# A nanobody against a DUF7683 domain

The surface this nanobody covers is built mostly from strands and their neighbouring loops. The strands display aromatic side chains among small residues, and acidic groups lie on strands and loops alike. It belongs to a DUF7683 domain-containing protein from Pseudomonadota, and the sequence shown may be just one domain of that protein.

Target sequence: MSNERVFRYISVFERAGDAHVKDIHFSSQPLLRELQSIFSVGADDPMYDEYPIDATIASRLTPVVRERFDFERFEYFLSCDAVT

Starting nanobody (VHH, 125 residues): AVQLQASGGGFVQPGGSLRLSCAASGFTPNIKYMGWFRQAPGKEREFVSAIRKIRGSTYYADSVKGRFTISRDNSKNTVYLQMNSLRAEDTATYYCAAGRDYDGDLRDPVEYAYWGQGTQVTVSS

The two are predicted to dock like this:
């Protein structure tokens, strides 16, 4: 068993400035391959960076995210943390 | 484990340029920002510059604004510090560091969980 697992979530920031508002959790943890497809990144990208979520990406995430996005007020990023 | 490897230091004349590199290796999901600090002998470690993964936002100490530029590579596991118009007071050991939290004060060295070995920059005639 590897201690190098990740926990993926959506981080929410105010559109102005750098203020972190909250995190949104997926109803179930998406597979890396699914995220790579949704975000159009390569198969060798482990997606440890921060990936912006626009309206197009949000629509592709609908099966695993129930949150209503408010792009007028907030910016959203796919984020992850290490899990031990 | 995360390891940070800083490189690119050296000797340069006043007005010269150097480019420092910091490569992060290991399991890096917790890295949310990376930065540079410097320390001259007998002085406290001071903030130089930082860059966030979020939006690639950049931050600089007043003493280096307009002369130094921080950037990330495409993999975003390597940051660079382009140092132009170097002065004698820029002489120091430069340390790369990485922070884990979105909410930390990225100018404060206590916020940084990972630290590299230093690389020496010496600016002298």
């Amino acid at each position: 068993m590897s201690n190098e697992r990740v926990f993926r979530y959506i981080s929410v920031f105010e559109r102005a400035g750098d203020a972190h508002v909250k995190d949104i959790h997926f109803s179930s943890q998406p597979l890396l391959r699914e995220l790579q497809s949704i975000f159009s990144v390569g198969a060798d990208d482990p997606m440890y960076d921060e990936y912006p979520i626009d309206a197009t990406i949000a629509s592709r995430l609908t099966p695993v995210v129930r949150e209503r996005f408010d792009f007028e007020r907030f910016e959203y990023f796919l984020s992850c943390d290490a899990v031990t | 484990a995360v390891q940070l490897q800083a490189s690119g230091g050296g000797f340069v004349q006043p007005g010269g340029s150097l480019r420092l590199s910091c490569a992060a290796s290991g399991f890096t999901p917790n890295i949310k920002y990376m930065g540079w600090f410097r320390q001259a002998p007998g002085k406290e470690r001071e903030f130089v510059s930082a860059i966030r993964k979020i939006r690639g936002s950049t931050y600089y100490a007043d003493s280096v604004k307009g002369r130094f530029t921080i950037s990330r590579d495409n993999s975003k596991n390597t940051v660079y510090l382009q140092m132009n118009s170097l002065r004698a007071e820029d002489t120091a050991t430069y340390y790369c560091a990485a922070g884990r939290d979105y909410d930390g004060d990225l100018r404060d060295p206590v916020e940084y969980a990972y630290w590299g070995q230093g690389t020496q920059v010496t600016v002298s005639s």

Every structure and binding outcome here comes from computation, not measurement. Numbering runs sequentially along each chain and follows no antibody scheme. Each candidate makes one substitution in the binder and is compared with the best design so far.

## The acidic groups and the aromatic face

How would you expect K32H, in the binder's CDR1, to affect the bound state?

Result: The bound state is predicted to be destabilised. K32 forms salt bridges with target E50 and D81 and a hydrogen bond to the backbone of target C80. Histidine manages only a hydrogen bond to D81. Shorter and mostly uncharged, it probably cannot serve both acids, and lysine stays.

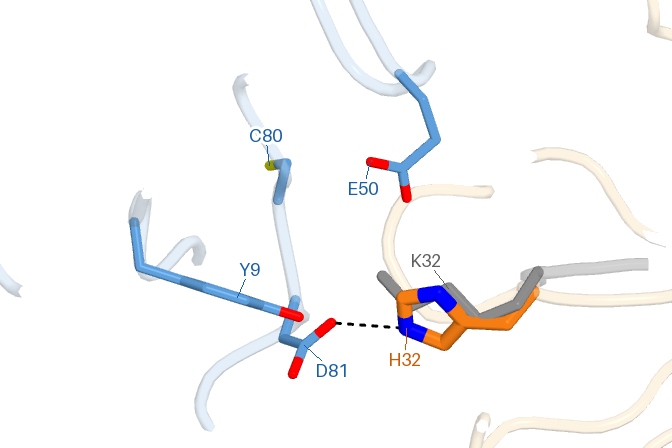
K32H beside target Y9, E50, C80 and D81, with the old side chain in gray, the new one in orange and target residues in blue. Each close-up shows one of several predicted models, with close polar atoms joined by dashes; some don't hold up in repeat predictions, and the text doesn't count them.

Does the R52N candidate, altered in CDR2, retain less predicted affinity than the best design so far?

Result: Yes, it is predicted to retain less. Both arginine and asparagine only graze target D18, so the local contacts do not explain the drop. Elsewhere, binder P29, K53 and Y102 each lose some packing.

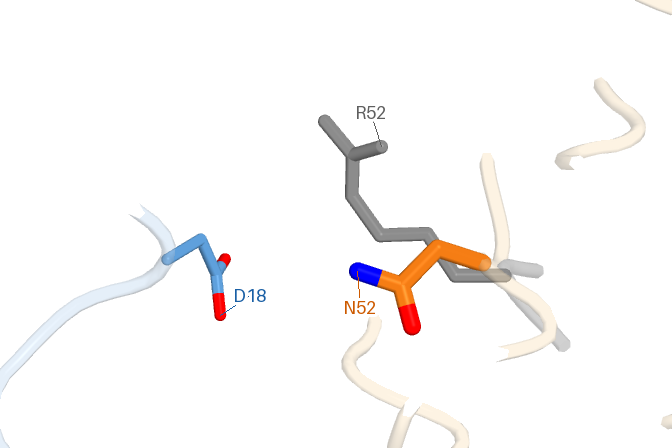
R52N shown with target D18.

What binding outcome would you expect from Y102G, in CDR3?

Result: Binding is predicted to be impaired. The tyrosine lies against target Y9, S11, F13, H20 and E50, and hydrogen-bonds to Y9, E50 and S79. Glycine makes no lasting contact. Binder R55 picks up packing against target F13 and F77, but that apparently cannot make up for leaving this patch uncovered.

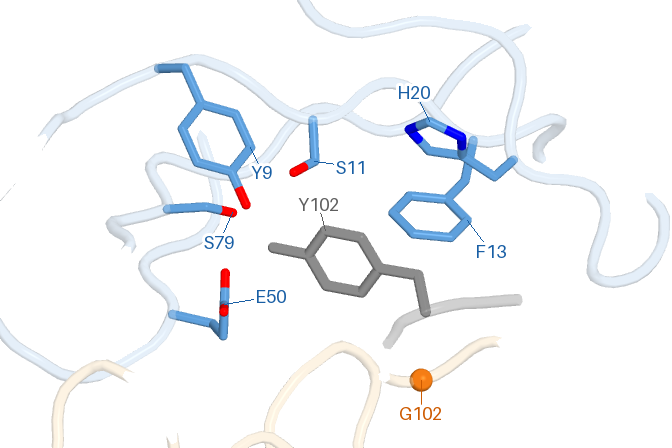
Y102G among target Y9, S11, F13, H20, E50 and S79.

Could you help me judge whether I54A, in CDR2, makes a better binder?

Result: Yes, it is predicted to be the better binder, and I54A is carried forward. Alanine touches target F13, E50 and F77, just as isoleucine does. Among the shifts nearby, binder K32 gains a hydrogen bond to target Y9, and binder R55 gains packing against target F13 and R15. A methyl group seems sufficient here and may let the loop settle more comfortably.

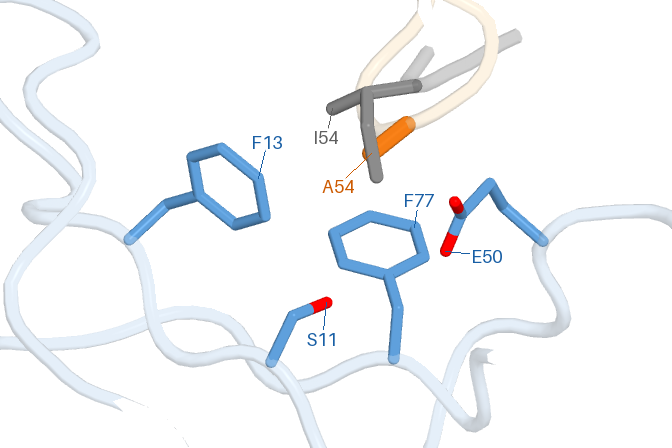
I54A with target S11, F13, E50 and F77.

## CDR1 and the binder's basic side chains

What does P29F, in CDR1, do to the bound state?

Result: The bound state is predicted to be strongly destabilised. Proline rests against target V6, Y48, D81 and A82. With phenylalanine the binder cannot be placed reliably, so there are no trustworthy new contacts from which to explain the loss.

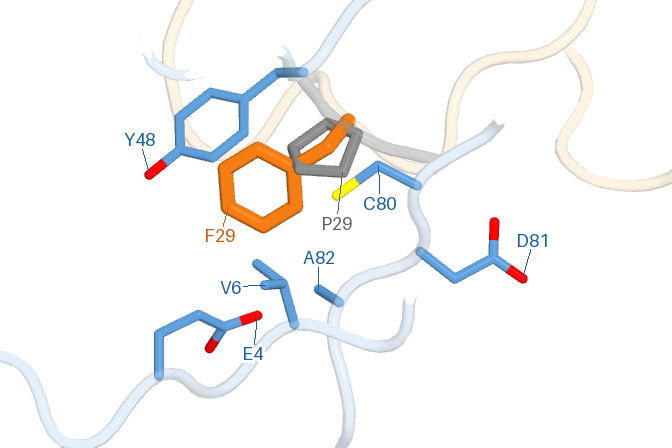
P29F near target V6, Y48, C80, D81 and A82.

Would you expect K32W to hold less affinity than the best design so far?

Result: Yes, its computed affinity is far lower. Tryptophan lies against target F13, E50 and S79, but gives up the lysine's salt bridges to target E50 and D81 and its hydrogen bonds to Y9 and the C80 backbone. Together with K32H, this suggests that a ring is a poor substitute for a flexible positive charge between these acids.

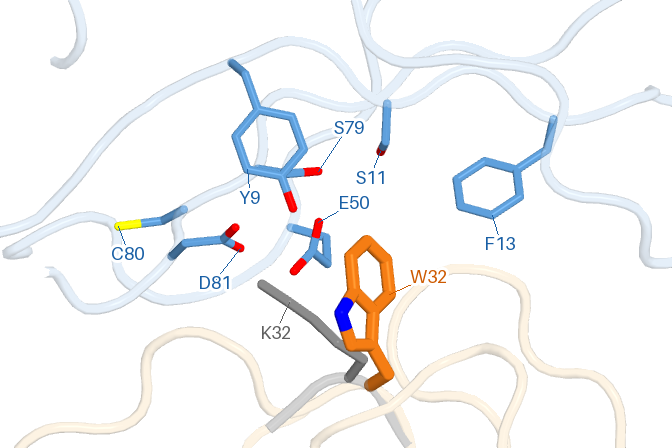
K32W with target Y9, F13, E50, S79, C80 and D81.

How is R55H, in CDR2, likely to compare?

Result: Predicted binding is impaired. R55 forms salt bridges with target D18 and E75, hydrogen-bonds to the backbone of E14 and R15, and packs broadly, including on F13 and F77. Histidine keeps packing on target F13 and D18 and bonds to the G17 backbone, but the salt bridges vanish. Arginine's reach and charge probably both matter.

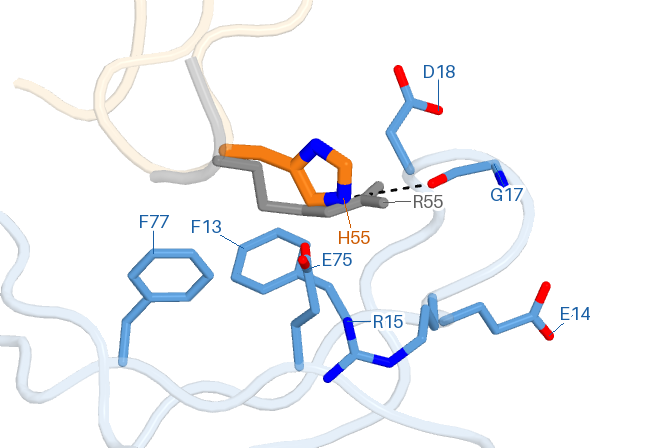
R55H among target F13, E14, R15, G17, D18, E75 and F77.

Is the P29Y version a better binder than the best design so far?

Result: No, it is modelled as a much poorer one. Tyrosine touches the same target residues as proline: V6, Y48, D81 and A82. Its binder neighbour F27, however, loses its hold on target Y48 and A82. The larger ring may keep its own contacts at that neighbour's expense.

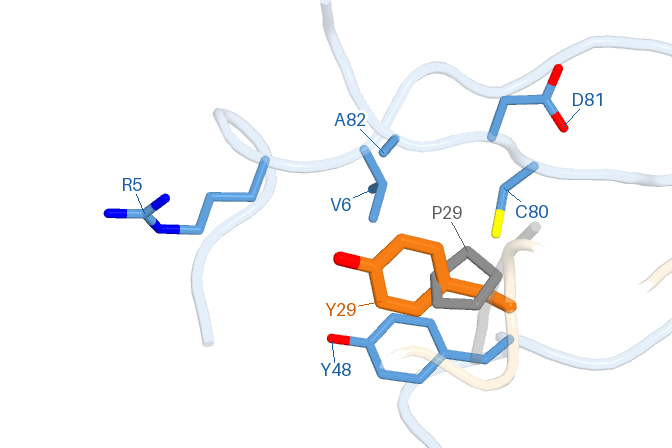
P29Y beside target R5, V6, Y48, D81 and A82.

## The loops facing target H20 and Y48

How would you characterise the effect of Y102H on the bound state?

Result: The modelled bound state is stabilised, and Y102H joins I54A. Histidine keeps the packing on target Y9, S11, F13 and H20. It hydrogen-bonds to target Y9, whereas tyrosine in the preceding design bonds to E50 and S79. Set beside the glycine result, this suggests that the patch wants a ring but can do without the hydroxyl. The contacts do not settle why the smaller ring does better.

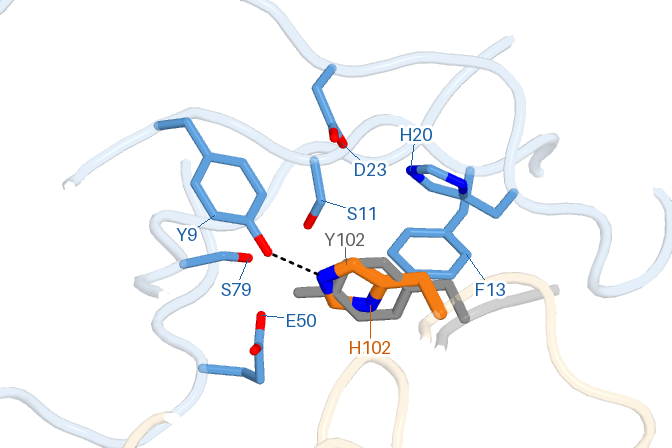
Y102H with target Y9, S11, F13, H20, E50 and S79.

Is P29G expected to retain less affinity than the best design so far?

Result: Yes, the prediction is that it retains less. Proline now sits against target V6 and Y48, while glycine only brushes Y48, C80 and D81. Removing the ring loses packing and probably also loosens CDR1, since glycine allows far more backbone motion.

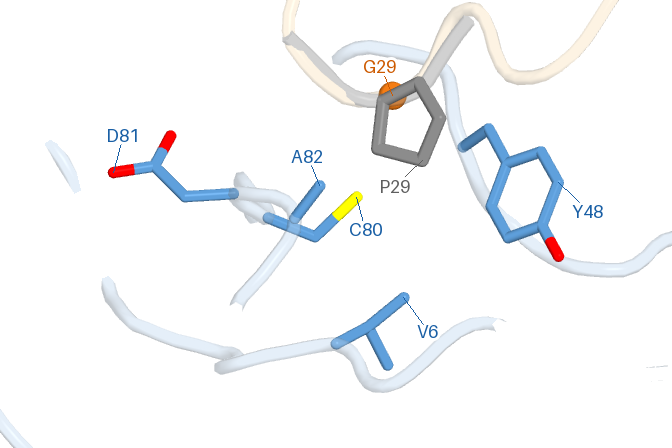
P29G near target V6, Y48, C80, D81 and A82.

What outcome would you forecast for D103S, in CDR3?

Result: Binding is predicted to improve, and D103S is carried forward with I54A and Y102H. Aspartate packs against target H20 and hydrogen-bonds to it, while serine keeps only the hydrogen bond. No new contact explains the gain. One possibility is that shedding a negative charge eases repulsion from this acidic target.

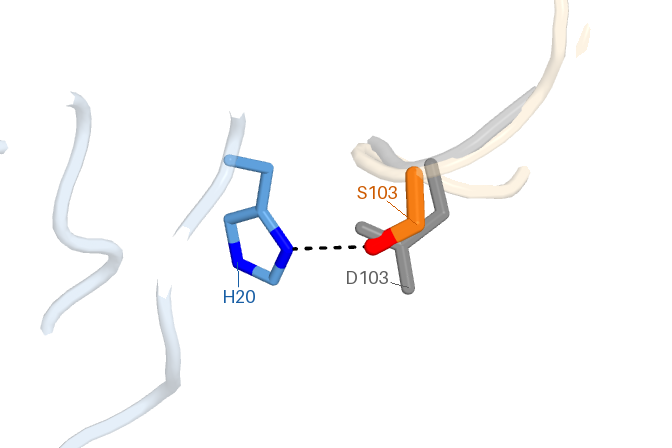
D103S beside target H20.

## Around target D18 and A82

Would you judge S57N, in CDR2, to give the better binder?

Result: No, it is predicted to be poorer. Serine hydrogen-bonds to target D18, whereas asparagine makes only glancing contact with G17 and D18. Binder R55 also loses its salt bridge to D18. Despite some contacts gained elsewhere, the longer amide seems to disturb the polar groups gathered around this acid.

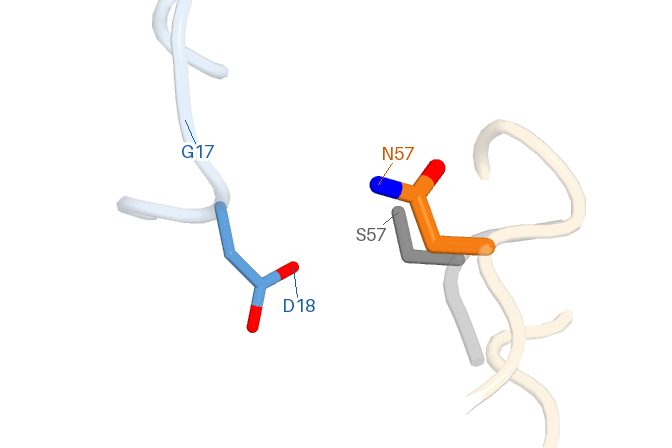
S57N with target G17 and D18.

How does the bound state respond to N30I, in CDR1?

Result: It is predicted to be greatly destabilised. Both side chains touch target A82, but only asparagine can hydrogen-bond to its backbone. Binder F27 also loses target Y48, and binder K32 loses its salt bridges to target E50 and D81. The asparagine's bond may therefore help position much of CDR1.

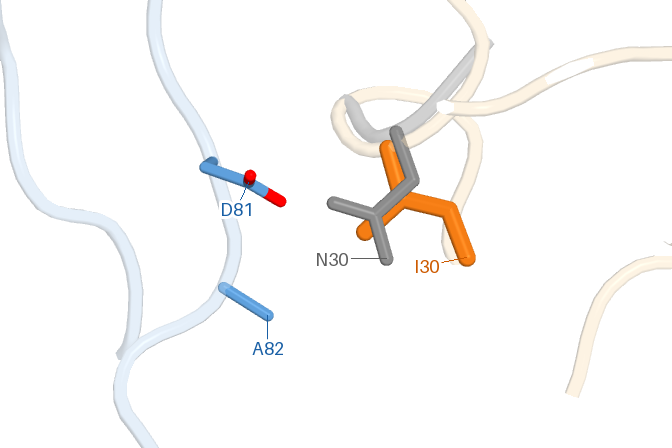
N30I beside target D81 and A82.

Does P29L leave the binder with less predicted affinity?

Result: Yes, the computed affinity is far lower. Leucine keeps target Y48 and reaches C80, D81 and A82, but lacks proline's contact with V6. As with tyrosine at this position, binder F27 comes away from target Y48 and A82. Extra bulk appears disruptive even when it is not aromatic.

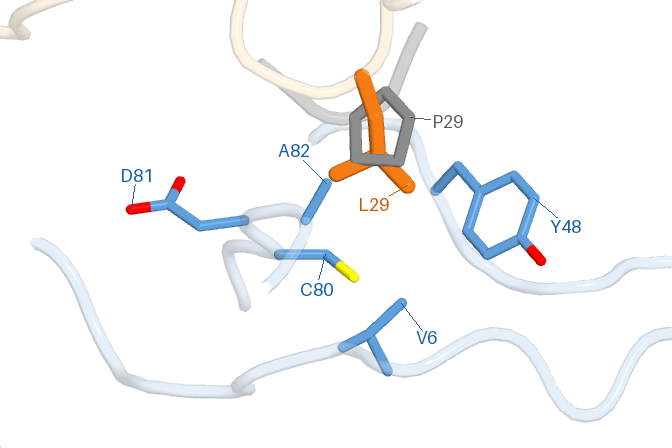
P29L among target V6, Y48, C80, D81 and A82.

What would you expect from P29F now that the design also carries Y102H and D103S?

Result: Predicted binding is again severely impaired. This time the contacts can be read: phenylalanine keeps target V6 and Y48 and adds C80, D81 and A82. Yet binder F27 loses target Y48, binder R72 its salt bridge to target D49, and binder S103 its hydrogen bond to target H20. All the replacements tried here fit the idea that proline's compact, rigid shape suits the loop.

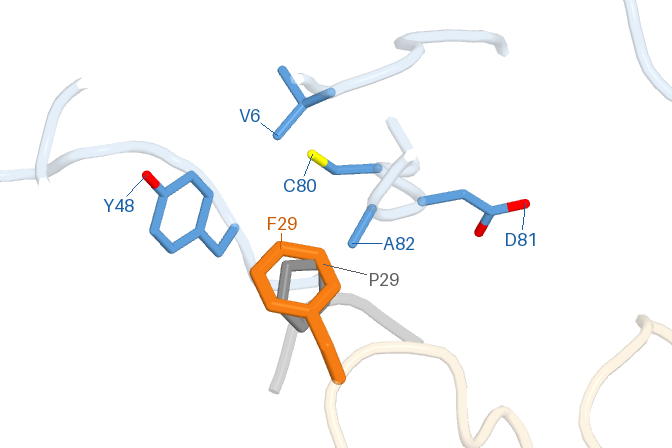
P29F with target V6, Y48, C80, D81 and A82.

## CDR2 beside target E50

Does A54Y make a better binder than the best design so far?

Result: No, it is predicted to be a far poorer one. Alanine sits against target F13, E50 and F77. Tyrosine leaves the aromatic residues to lie on target D49 and E50, with a hydrogen bond to D49, and binder K32 loses its salt bridge to E50. Since alanine also outperforms isoleucine, space here is probably limited.

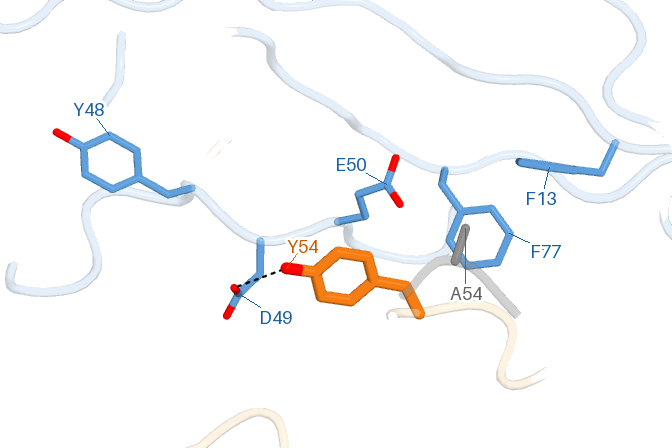
A54Y among target F13, Y48, D49, E50 and F77.

How would you describe the impact of K53Y on the bound state?

Result: The predicted stability is essentially unaltered, and lysine stays. Both side chains pack against target E50. Unlike binder K32, this lysine forms no salt bridge, which may be why its charge can be spared.

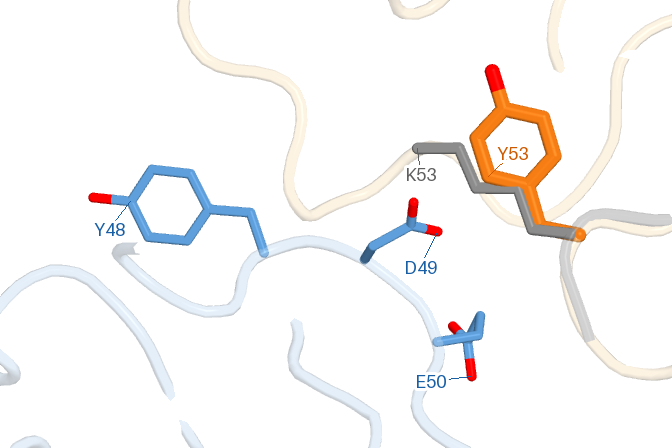
K53Y beside target Y48, D49 and E50.

## The interface as a whole

The best design overall carries I54A, Y102H and D103S. It is predicted to bind far better than the starting nanobody, and its interface is modelled with confidence.

Final sequence: AVQLQASGGGFVQPGGSLRLSCAASGFTPNIKYMGWFRQAPGKEREFVSAIRKARGSTYYADSVKGRFTISRDNSKNTVYLQMNSLRAEDTATYYCAAGRDHSGDLRDPVEYAYWGQGTQVTVSS

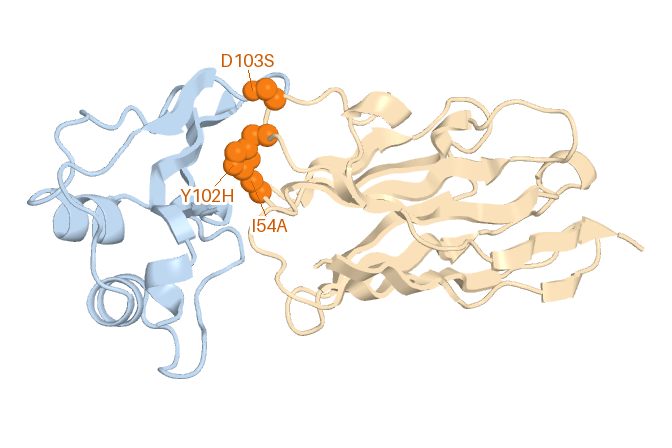
The whole final complex, with the target in pale blue, the binder in pale orange and the side chains changed by I54A, Y102H and D103S as orange spheres.

What, then, does this target want from a binder? The predictions favor long, positive side chains where they can reach its acids: binder K32 between target E50 and D81, and binder R55 between target D18 and E75. They also prefer arginine to asparagine at binder position 52, which forms a salt bridge with target D18 in the final model. Position 53 accepts either lysine or tyrosine.

On the aromatic face, they favor a small side chain, alanine, at binder position 54 and a ring at 102, with histidine ahead of tyrosine. Small, neutral hydrogen-bonding groups suit binder positions 57 and 103, where serines meet target D18 and H20 respectively.

In CDR1, they favor a compact proline at 29, room for F27 to lie on target Y48, and an asparagine at 30 to bond to the target backbone. They argue against bulk at binder positions 29 and 54, glycine at 29 or 102, and trading the salt bridges of K32 or the hydrogen bond of N30 for hydrophobic packing. On this surface, a side chain that touches more of the target can still lower predicted affinity when its neighbours lose their own contacts.